Researcher: The target is a Gfo/Idh/MocA family oxidoreductase from Cyanophyceae.

Target sequence: MSVGYSTAITGRNQLDPIPVGVIGVGNMGQHHTRVLSMLKDVELVGVADVNVERGLDTASKYRVRFFEDYRDLLPLVDAVCIAVPTRLHYPVGMACLQAGVHVLIEKPIAASISEAELLVNAAADYQRILQVGHIERFN

Starting nanobody: QVQLVESGGGLVQAGGSLRLSCAASGILARFGILAWYRQDPGKQRALVARIRKSGSTNYDDSVKGRFTISRDNAKNTVHLQMNSLKPEDTAVYYCNAEDTVLRTEYWGQGTQVTVSS

The predicted pose of the binder on its target:
């Protein structure tokens, strides 16, 4: 006798959007936030910024959560868009990759060639996407 | 390549409990969804329980309140605590991991659960 389970192959959660966040909501970060908020395949979970006033304003505008510390956002998302100042691309990018999060990062990828190489190697080691440039749907 | 290995299945009397475990050869933290499925003979696999990175869970209605899924990223394991077992819960149970961004899935080999009346 079969129990009344729905089949995972035909009915499982294919409509669940991918949870994403934005780290850094200056000009480019706000652009990314706006674009992500319009994507059907994406759930914009929250935004992170050390500037509390800017971060809260952006989070309120898009009805998402605000995080002063982006590390509190990482456990809630599968991917992030990093739009912090370039000098922070390496430490923030590395933390995201180490947390098992896919990364879209603003150009330039890092402040130095050696930091960029470390990020690329880490993305490979953690089997995460590290994409540079404008927002695209993952695929 | 990620390998998933289930354990903890077996024969148990109705009303009893089992704890299924699934160990991964890679880092489970990278998978957006971890899940347990069951398969009856001649049927497609059906979702039993799933857990997201955030800890949020979904259960098939028939197991709500009896089964609990959990993930332990530090030990690279996912578990299914199965309480108040019924003969209808008899099936092969499979561990599943999904990278929601890459749209890739990994499956374990399955472990048999048999609940006798």
């Amino acid at each position: 006798m079969s129990v009344g389970y729905s089949t995972a192959i035909t009915g499982r959660n294919q409509l669940d959007p991918i949870p994403v966040g934005v780290i850094g909501v200056g000009n480019m970060g706000q652009h990314h936030t706006r674009v992500l908020s319009m994507l059907k395949d994406v759930e914009l979970v929250g935004v992170a910024d050390v500037n509390v006033e800017r971060g809260l304003d952006t989070a309120s505008k898009y009805r998402v959560r605000f995080f002063e510390d982006y590390r509190d956002l990482l456990p809630l998302v599968d991917a992030v868009c990093i739009a912090v100042p370039t000098r922070l691309h390496y430490p923030v990018g590395m933390a995201c990759l180490q947390a098992g999060v896919h990364v879209l990062i603003e150009k330039p990828i890092a402040a130095s060639i050696s930091e960029a190489e470390l990020l690329v190697n880490a993305a490979a080691d953690y089997q995460r996407i590290l994409q540079v440039g404008h927002i695209e749907r993952f695929n | 390549q990620v390998q998933l290995v289930e354990s903890g299945g077996g024969l148990v009397q109705a009303g009893g409990s089992l704890r299924l475990s699934c160990a991964a050869s890679g880092i489970l933290a990278r998978f957006g969804i971890l899940a347990w499925y069951r398969q009856d003979p001649g049927k497609q696999r059906a979702l039993v329980a799933r857990i997201r990175k955030s800890g949020s869970t979904n259960y098939d209605d028939s197991v709500k309140g009896r089964f609990t899924i959990s993930r332990d990223n530090a030990k690279n394991t996912v578990h299914l605590q199965m309480n108040s077992l019924k003969p209808e819960d008899t099936a092969v149970y499979y561990c599943n991991a999904e990278d929601t961004v890459l749209r890739t899935e990994y499956w374990g080999q399955g472990t048999q659960v048999t609940v006798s009346s």

Modeller: All structures and binding effects here are computed, not measured.

Researcher: Numbering the nanobody sequentially, the first step changes arginine 50 to tyrosine, aspartate 99 to leucine and leucine 102 to valine. True or false: this would outperform the starting design.

Modeller: False, it is predicted to bind far worse. Originally, binder Arg50 and Asp99 form salt bridges with target Asp16 and Arg128, respectively. Asp99 also hydrogen-bonds to target His102, and binder Leu102 rests against target His102 and Ile129. The variant cannot be placed reliably, perhaps because both charge pairs disappear. The starting design remains our template.

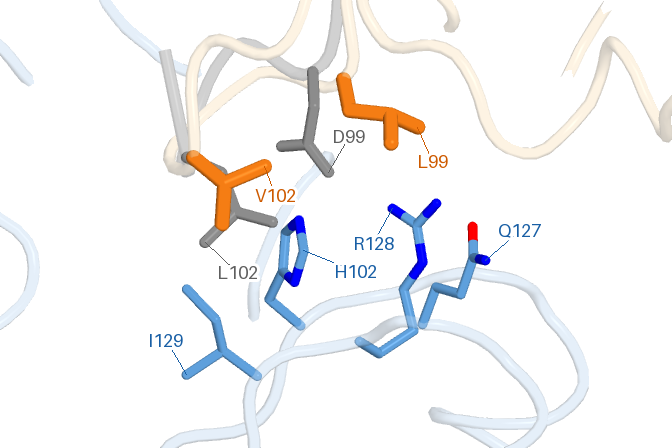
Leucine 102 to valine and aspartate 99 to leucine, old side chains gray and new orange, with target His102, Arg128 and Ile129 in blue. Throughout, dashed lines are the polar contacts of just the one model drawn; the discussion ignores those that don't recur across predictions.

Researcher: Is valine 101 to asparagine an improvement or a regression?

Modeller: A large predicted regression. Binder Val101 nestles against target Ile18 and His102, and asparagine leaves no dependable binding mode. A polar amide probably suits this greasy spot poorly.

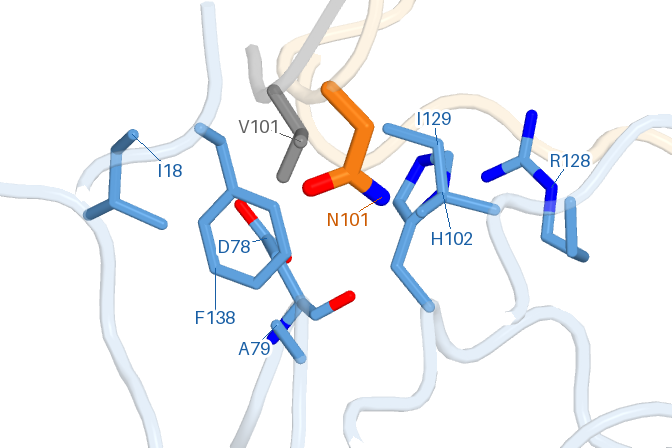
Valine 101 to asparagine, overlaid on the template's pose, with target Ile18 and His102.

Researcher: Would I regret ordering arginine 52 to lysine with lysine 53 to glycine?

Modeller: Probably; predicted binding gets worse. In CDR2, Arg52 has no stable partner, but Lys53 hydrogen-bonds to the backbone of target Gly100. Glycine has no side chain to do that, which may matter, although the variant's placement is uncertain.

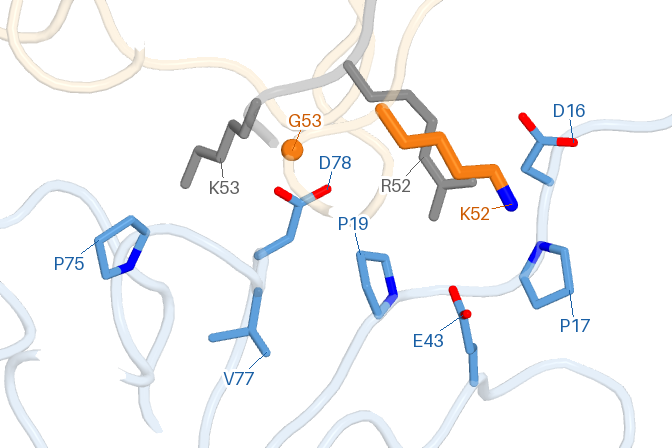
Lysine 53 to glycine and arginine 52 to lysine, with target Asp16, Val77 and Asp78.

Researcher: Assume arginine 30 to asparagine and arginine 50 to lysine are introduced. Does binding drop?

Modeller: No, it is predicted to rise, and this becomes the template. In CDR1, Arg30 contacts target Gly100, Gln127 and Arg128, putting two positive charges close together; Asn30 only grazes Gly100. Binder Lys50 keeps the bridge to target Asp16. The nanobody shifts, bringing its Ile33 onto target Asp16 and its Arg103 onto target Leu15, while its Glu98 loses a bridge to target Arg12. Reduced repulsion may help, but neither substitution is isolated.

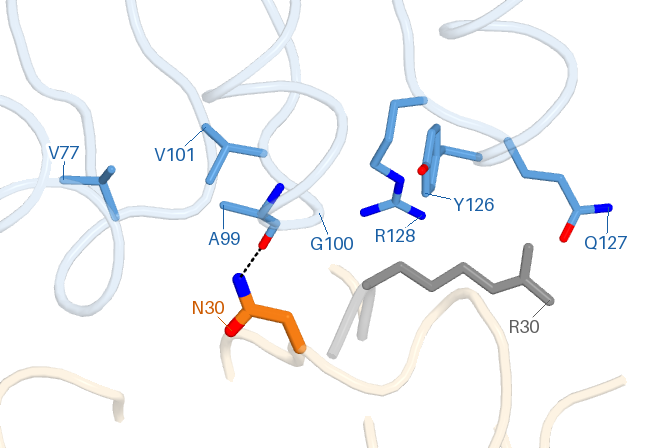
Arginine 30 to asparagine, with target Gly100, Gln127 and Arg128.

Researcher: Are glycine 32 to asparagine, isoleucine 33 to valine and aspartate 99 to leucine likely to strengthen binding?

Modeller: No, they are expected to weaken it greatly. Binder Gly32 skims target Asp78, Ile33 leans on target Asp16, and Asp99 holds target His102 and Arg128. No trustworthy complex emerges. Losing Asp99 is again a suspect, though never the only change.

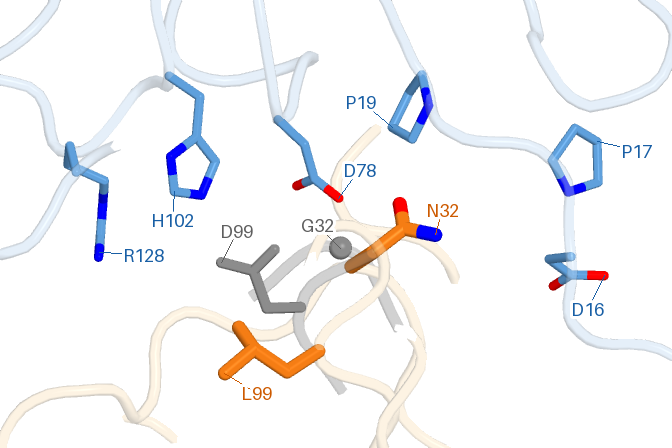
Glycine 32 to asparagine and aspartate 99 to leucine, with target Asp78, His102 and Arg128.

Researcher: True or false: isoleucine 27 to valine with arginine 103 to tyrosine would outperform the template.

Modeller: False, it is predicted to underperform badly. Binder Ile27 lies against target Tyr126, while Arg103 touches target Leu15 and hydrogen-bonds to the backbone of target Asp16. Either substitution could disturb those contacts; the variant's position is too uncertain to say which.

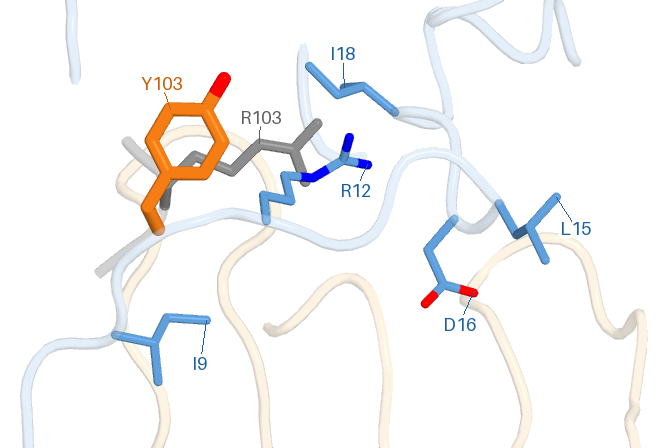
Arginine 103 to tyrosine, with target Leu15 and Asp16.

Researcher: Is leucine 34 to valine an improvement or a regression?

Modeller: A predicted improvement, and it joins the template. Neither side chain at this CDR1 position steadily touches the target, so direct contacts do not explain the gain. The nanobody does shift, possibly because the smaller, beta-branched valine reseats the loop.

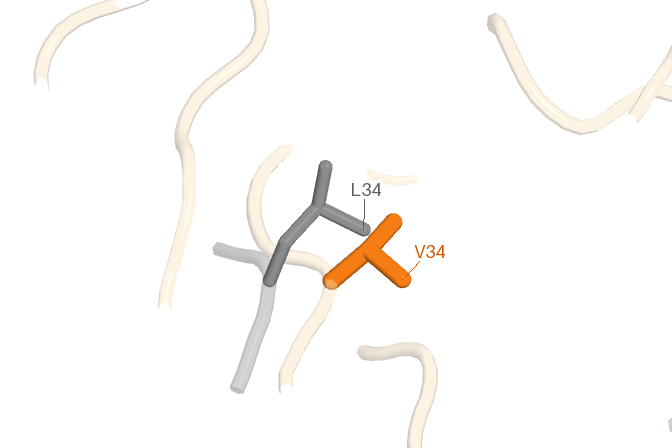
Leucine 34 to valine, with no target residue near enough to draw.

Researcher: Would I regret ordering lysine 50 to arginine with leucine 102 to glutamine?

Modeller: Probably; modelled binding gets far worse. Binder Lys50 pairs with target Asp16, and Leu102 covers target His102 and Ile129. The variant has no credible placement. Since arginine makes the same bridge in the starting design, I suspect the polar glutamine at a hydrophobic contact.

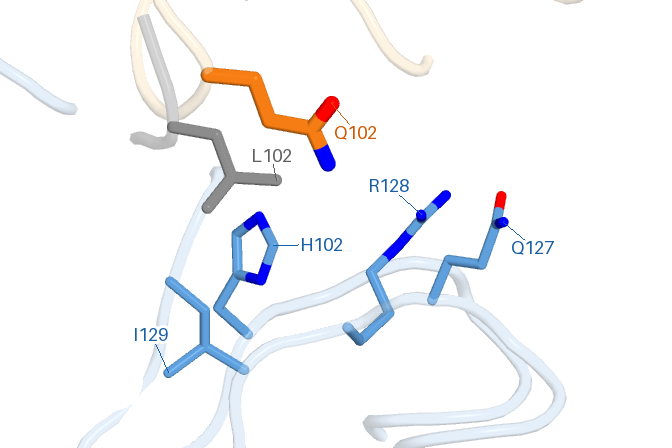
Leucine 102 to glutamine, with target His102 and Ile129.

Researcher: Assume asparagine 30 to glutamate, glycine 32 to lysine and threonine 104 to phenylalanine. Does binding drop?

Modeller: Yes, it is predicted to drop sharply. In the current template, Asn30 hydrogen-bonds to target Arg128 and the backbone of target Tyr126. Binder Gly32 brushes target Asp78, and Thr104 meets target Val3. All three replacements are larger and might crowd the interface, but there is no reliable structure to confirm it.

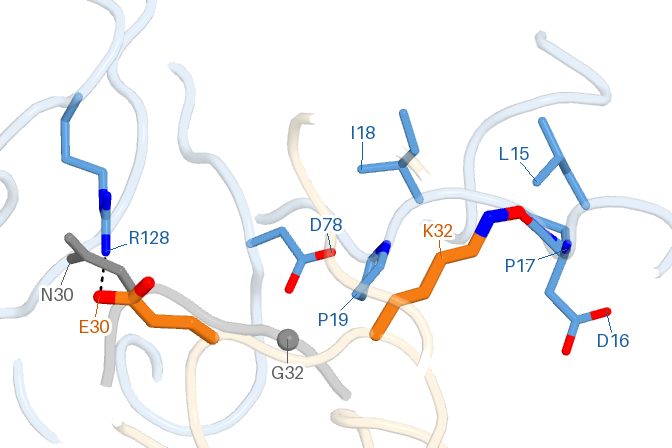
Asparagine 30 to glutamate and glycine 32 to lysine, with target Asp16, Asp78 and Arg128.

Researcher: Is threonine 104 to methionine likely to strengthen binding?

Modeller: No, it is expected to weaken it. Thr104 in CDR3 sits against target Val3, whereas methionine finds no lasting contact. The nanobody moves and its Glu105 reaches target Ile9, apparently without compensating. The short, branched side chain seems to fit better.

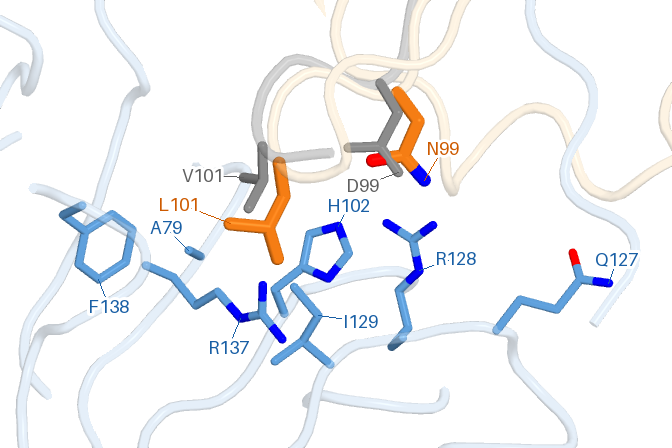
Glycine-free substitutions aside, this view shows valine 101 to leucine and aspartate 99 to asparagine, overlaid on the template's pose, with target His102, Arg128 and Ile129.

Researcher: Just before that methionine step comes serine 54 to aspartate, aspartate 99 to asparagine and valine 101 to leucine. True or false: these would outperform the template.

Modeller: False, predicted binding is far worse. Binder Ser54 touches target Leu76, Asp99 bridges to target Arg128, and Val101 fits against target Ile18 and His102. The variant cannot be positioned dependably; a charge beside leucine, a lost bridge or extra bulk could each contribute. Neither this step nor the methionine is carried forward.

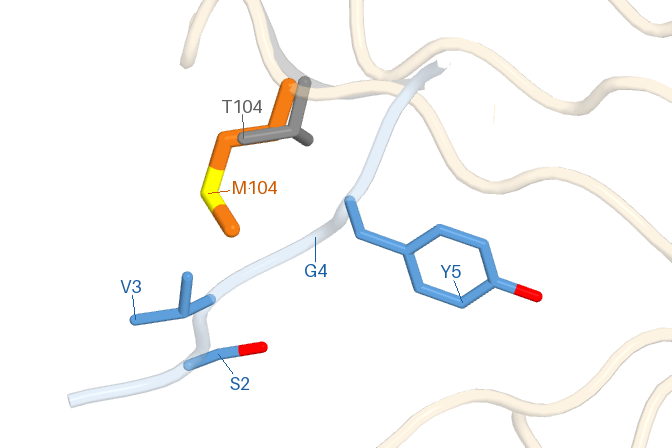
Threonine 104 to methionine, with target Ser2, Val3, Gly4 and Tyr5.

Researcher: Is asparagine 96 to glutamine with glutamate 105 to glutamine an improvement or a regression?

Modeller: A predicted regression. Binder position 96 only grazes target Arg12 either way. Glu105 touches target Ser6 and bridges to Arg12, while Gln105 merely rests on Arg12. As the nanobody shifts, its Asn30 trades hydrogen bonds with target Tyr126 and Arg128 for one with target Ala99. Binder Leu28 gains contact with Arg128 and Lys53 a bridge to target Asp78, seemingly too little to offset the losses.

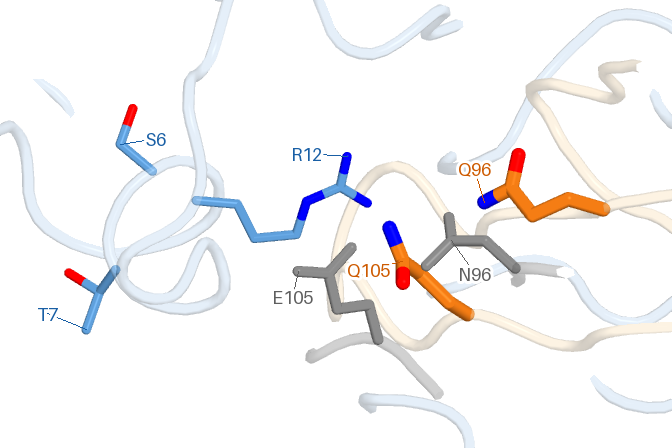
Glutamate 105 to glutamine and asparagine 96 to glutamine, with target Ser6 and Arg12.

Researcher: Would I regret ordering asparagine 30 to isoleucine, lysine 50 to arginine and glutamate 98 to arginine?

Modeller: Probably; computed binding gets worse. Binder Ile30 stays against target Arg128 but lacks asparagine's side-chain hydrogen bonds. Arg50 keeps the bridge to target Asp16, Arg98 finds no steady partner, and a shift takes binder Trp107 off target Ile9.

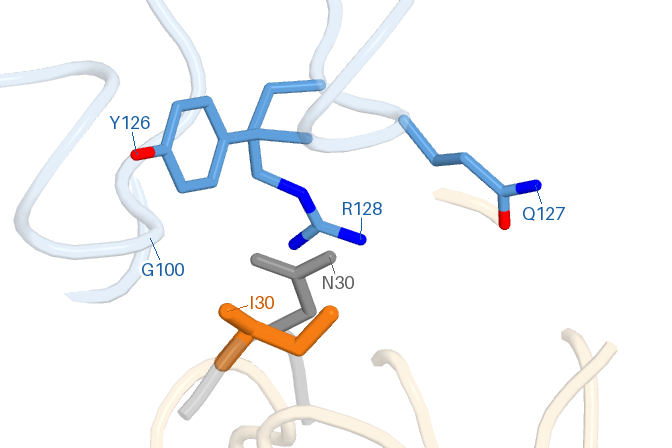
Asparagine 30 to isoleucine, with target Tyr126 and Arg128.

Researcher: Assume glycine 32 to aspartate, arginine 52 to tyrosine and lysine 53 to arginine. Does binding drop?

Modeller: Yes, a steep drop is predicted. In this template, Arg52 bridges to target Asp16 and Lys53 hydrogen-bonds to the backbone of target Val77. The variant's placement is unresolved, but removing that bridge and adding an acid near target Asp78 could both hurt.

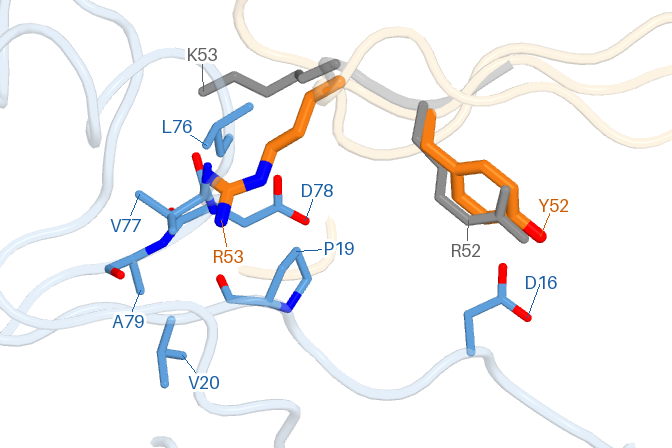
Lysine 53 to arginine and arginine 52 to tyrosine, overlaid on the template's pose, with target Asp16, Val77 and Asp78.

Researcher: Is asparagine 30 to isoleucine alone likely to strengthen binding?

Modeller: No, it is predicted to weaken it. Binder Ile30 retains the packing and backbone hydrogen bond with target Arg128, but loses the side-chain bonds to target Tyr126 and Arg128. That suggests the amide itself matters.

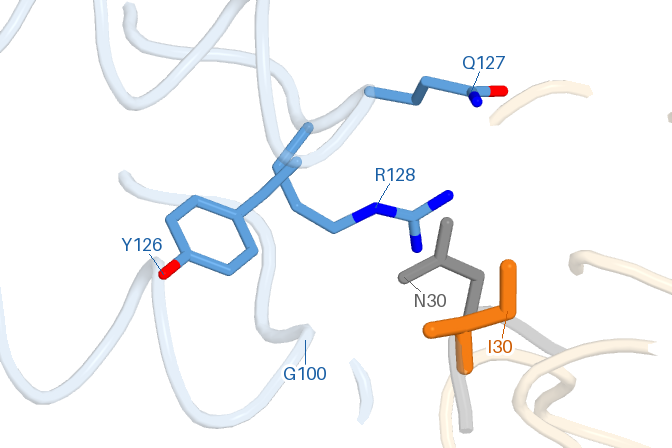
Asparagine 30 to isoleucine, with target Gly100, Tyr126, Gln127 and Arg128.

Researcher: True or false: serine 56 to arginine, glutamate 98 to arginine and arginine 103 to lysine would outperform the template.

Modeller: True, they are predicted to, and all three are kept. Binder Ser56 has no steady partner, whereas Arg56 bridges to target Glu43. Glu98 only skims target Arg12 and Leu15; Arg98 bridges to target Asp16 and lies against Arg12 despite their like charges. Lys103 gives up the contact with Leu15. The new bridges plausibly outweigh the costs, though no single substitution can take credit.

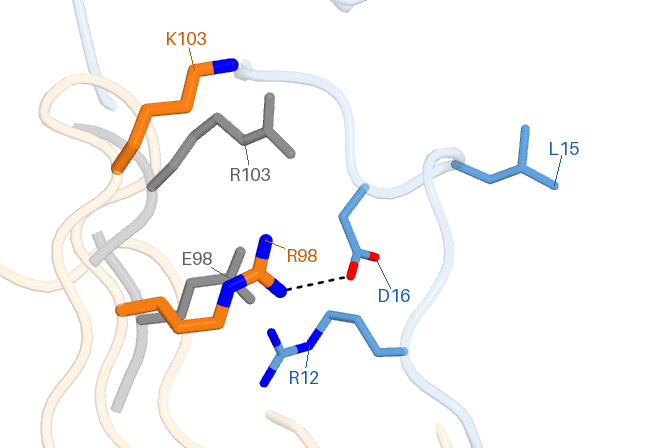
Glutamate 98 to arginine and arginine 103 to lysine, with target Arg12, Leu15 and Asp16.

Researcher: Which design is best overall?

Modeller: That one, with a confidently modelled interface and far better predicted binding than the start. It carries Asn30, Val34, Lys50, Arg56, Arg98 and Lys103: QVQLVESGGGLVQAGGSLRLSCAASGILANFGIVAWYRQDPGKQRALVAKIRKSGRTNYDDSVKGRFTISRDNAKNTVHLQMNSLKPEDTAVYYCNARDTVLKTEYWGQGTQVTVSS

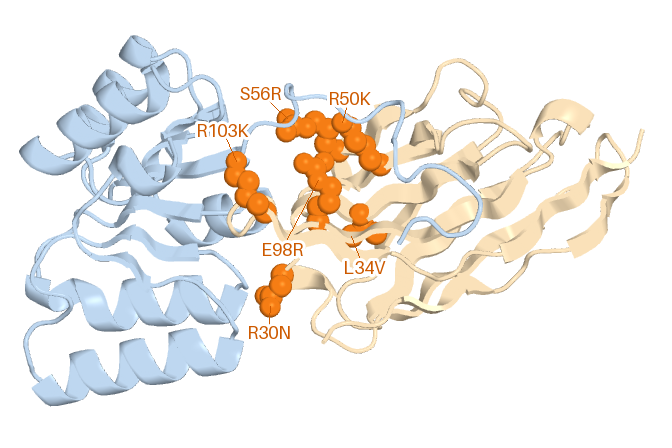
The final complex, target pale blue and binder pale orange, with side chains that differ from the start as orange spheres.

Researcher: What does this target want from a binder?

Modeller: The predictions favor hydrophobic Val101 and Leu102 in CDR3, against target Ile18, His102 and Ile129. Around them they favor complementary charges: binder Asp99 and Glu105 for target Arg128 and Arg12, binder Lys50 and Arg98 for target Asp16, and binder Arg56 for target Glu43. They also prefer the binder's hydrogen-bonding Asn30, compact Thr104 and, apparently indirectly, Val34.

Single substitutions argue against asparagine at binder position 101, isoleucine at 30 and methionine at 104. Neutralizing 99 or 105, or making 102 polar, also looks unfavorable, though that evidence comes only from combined substitutions.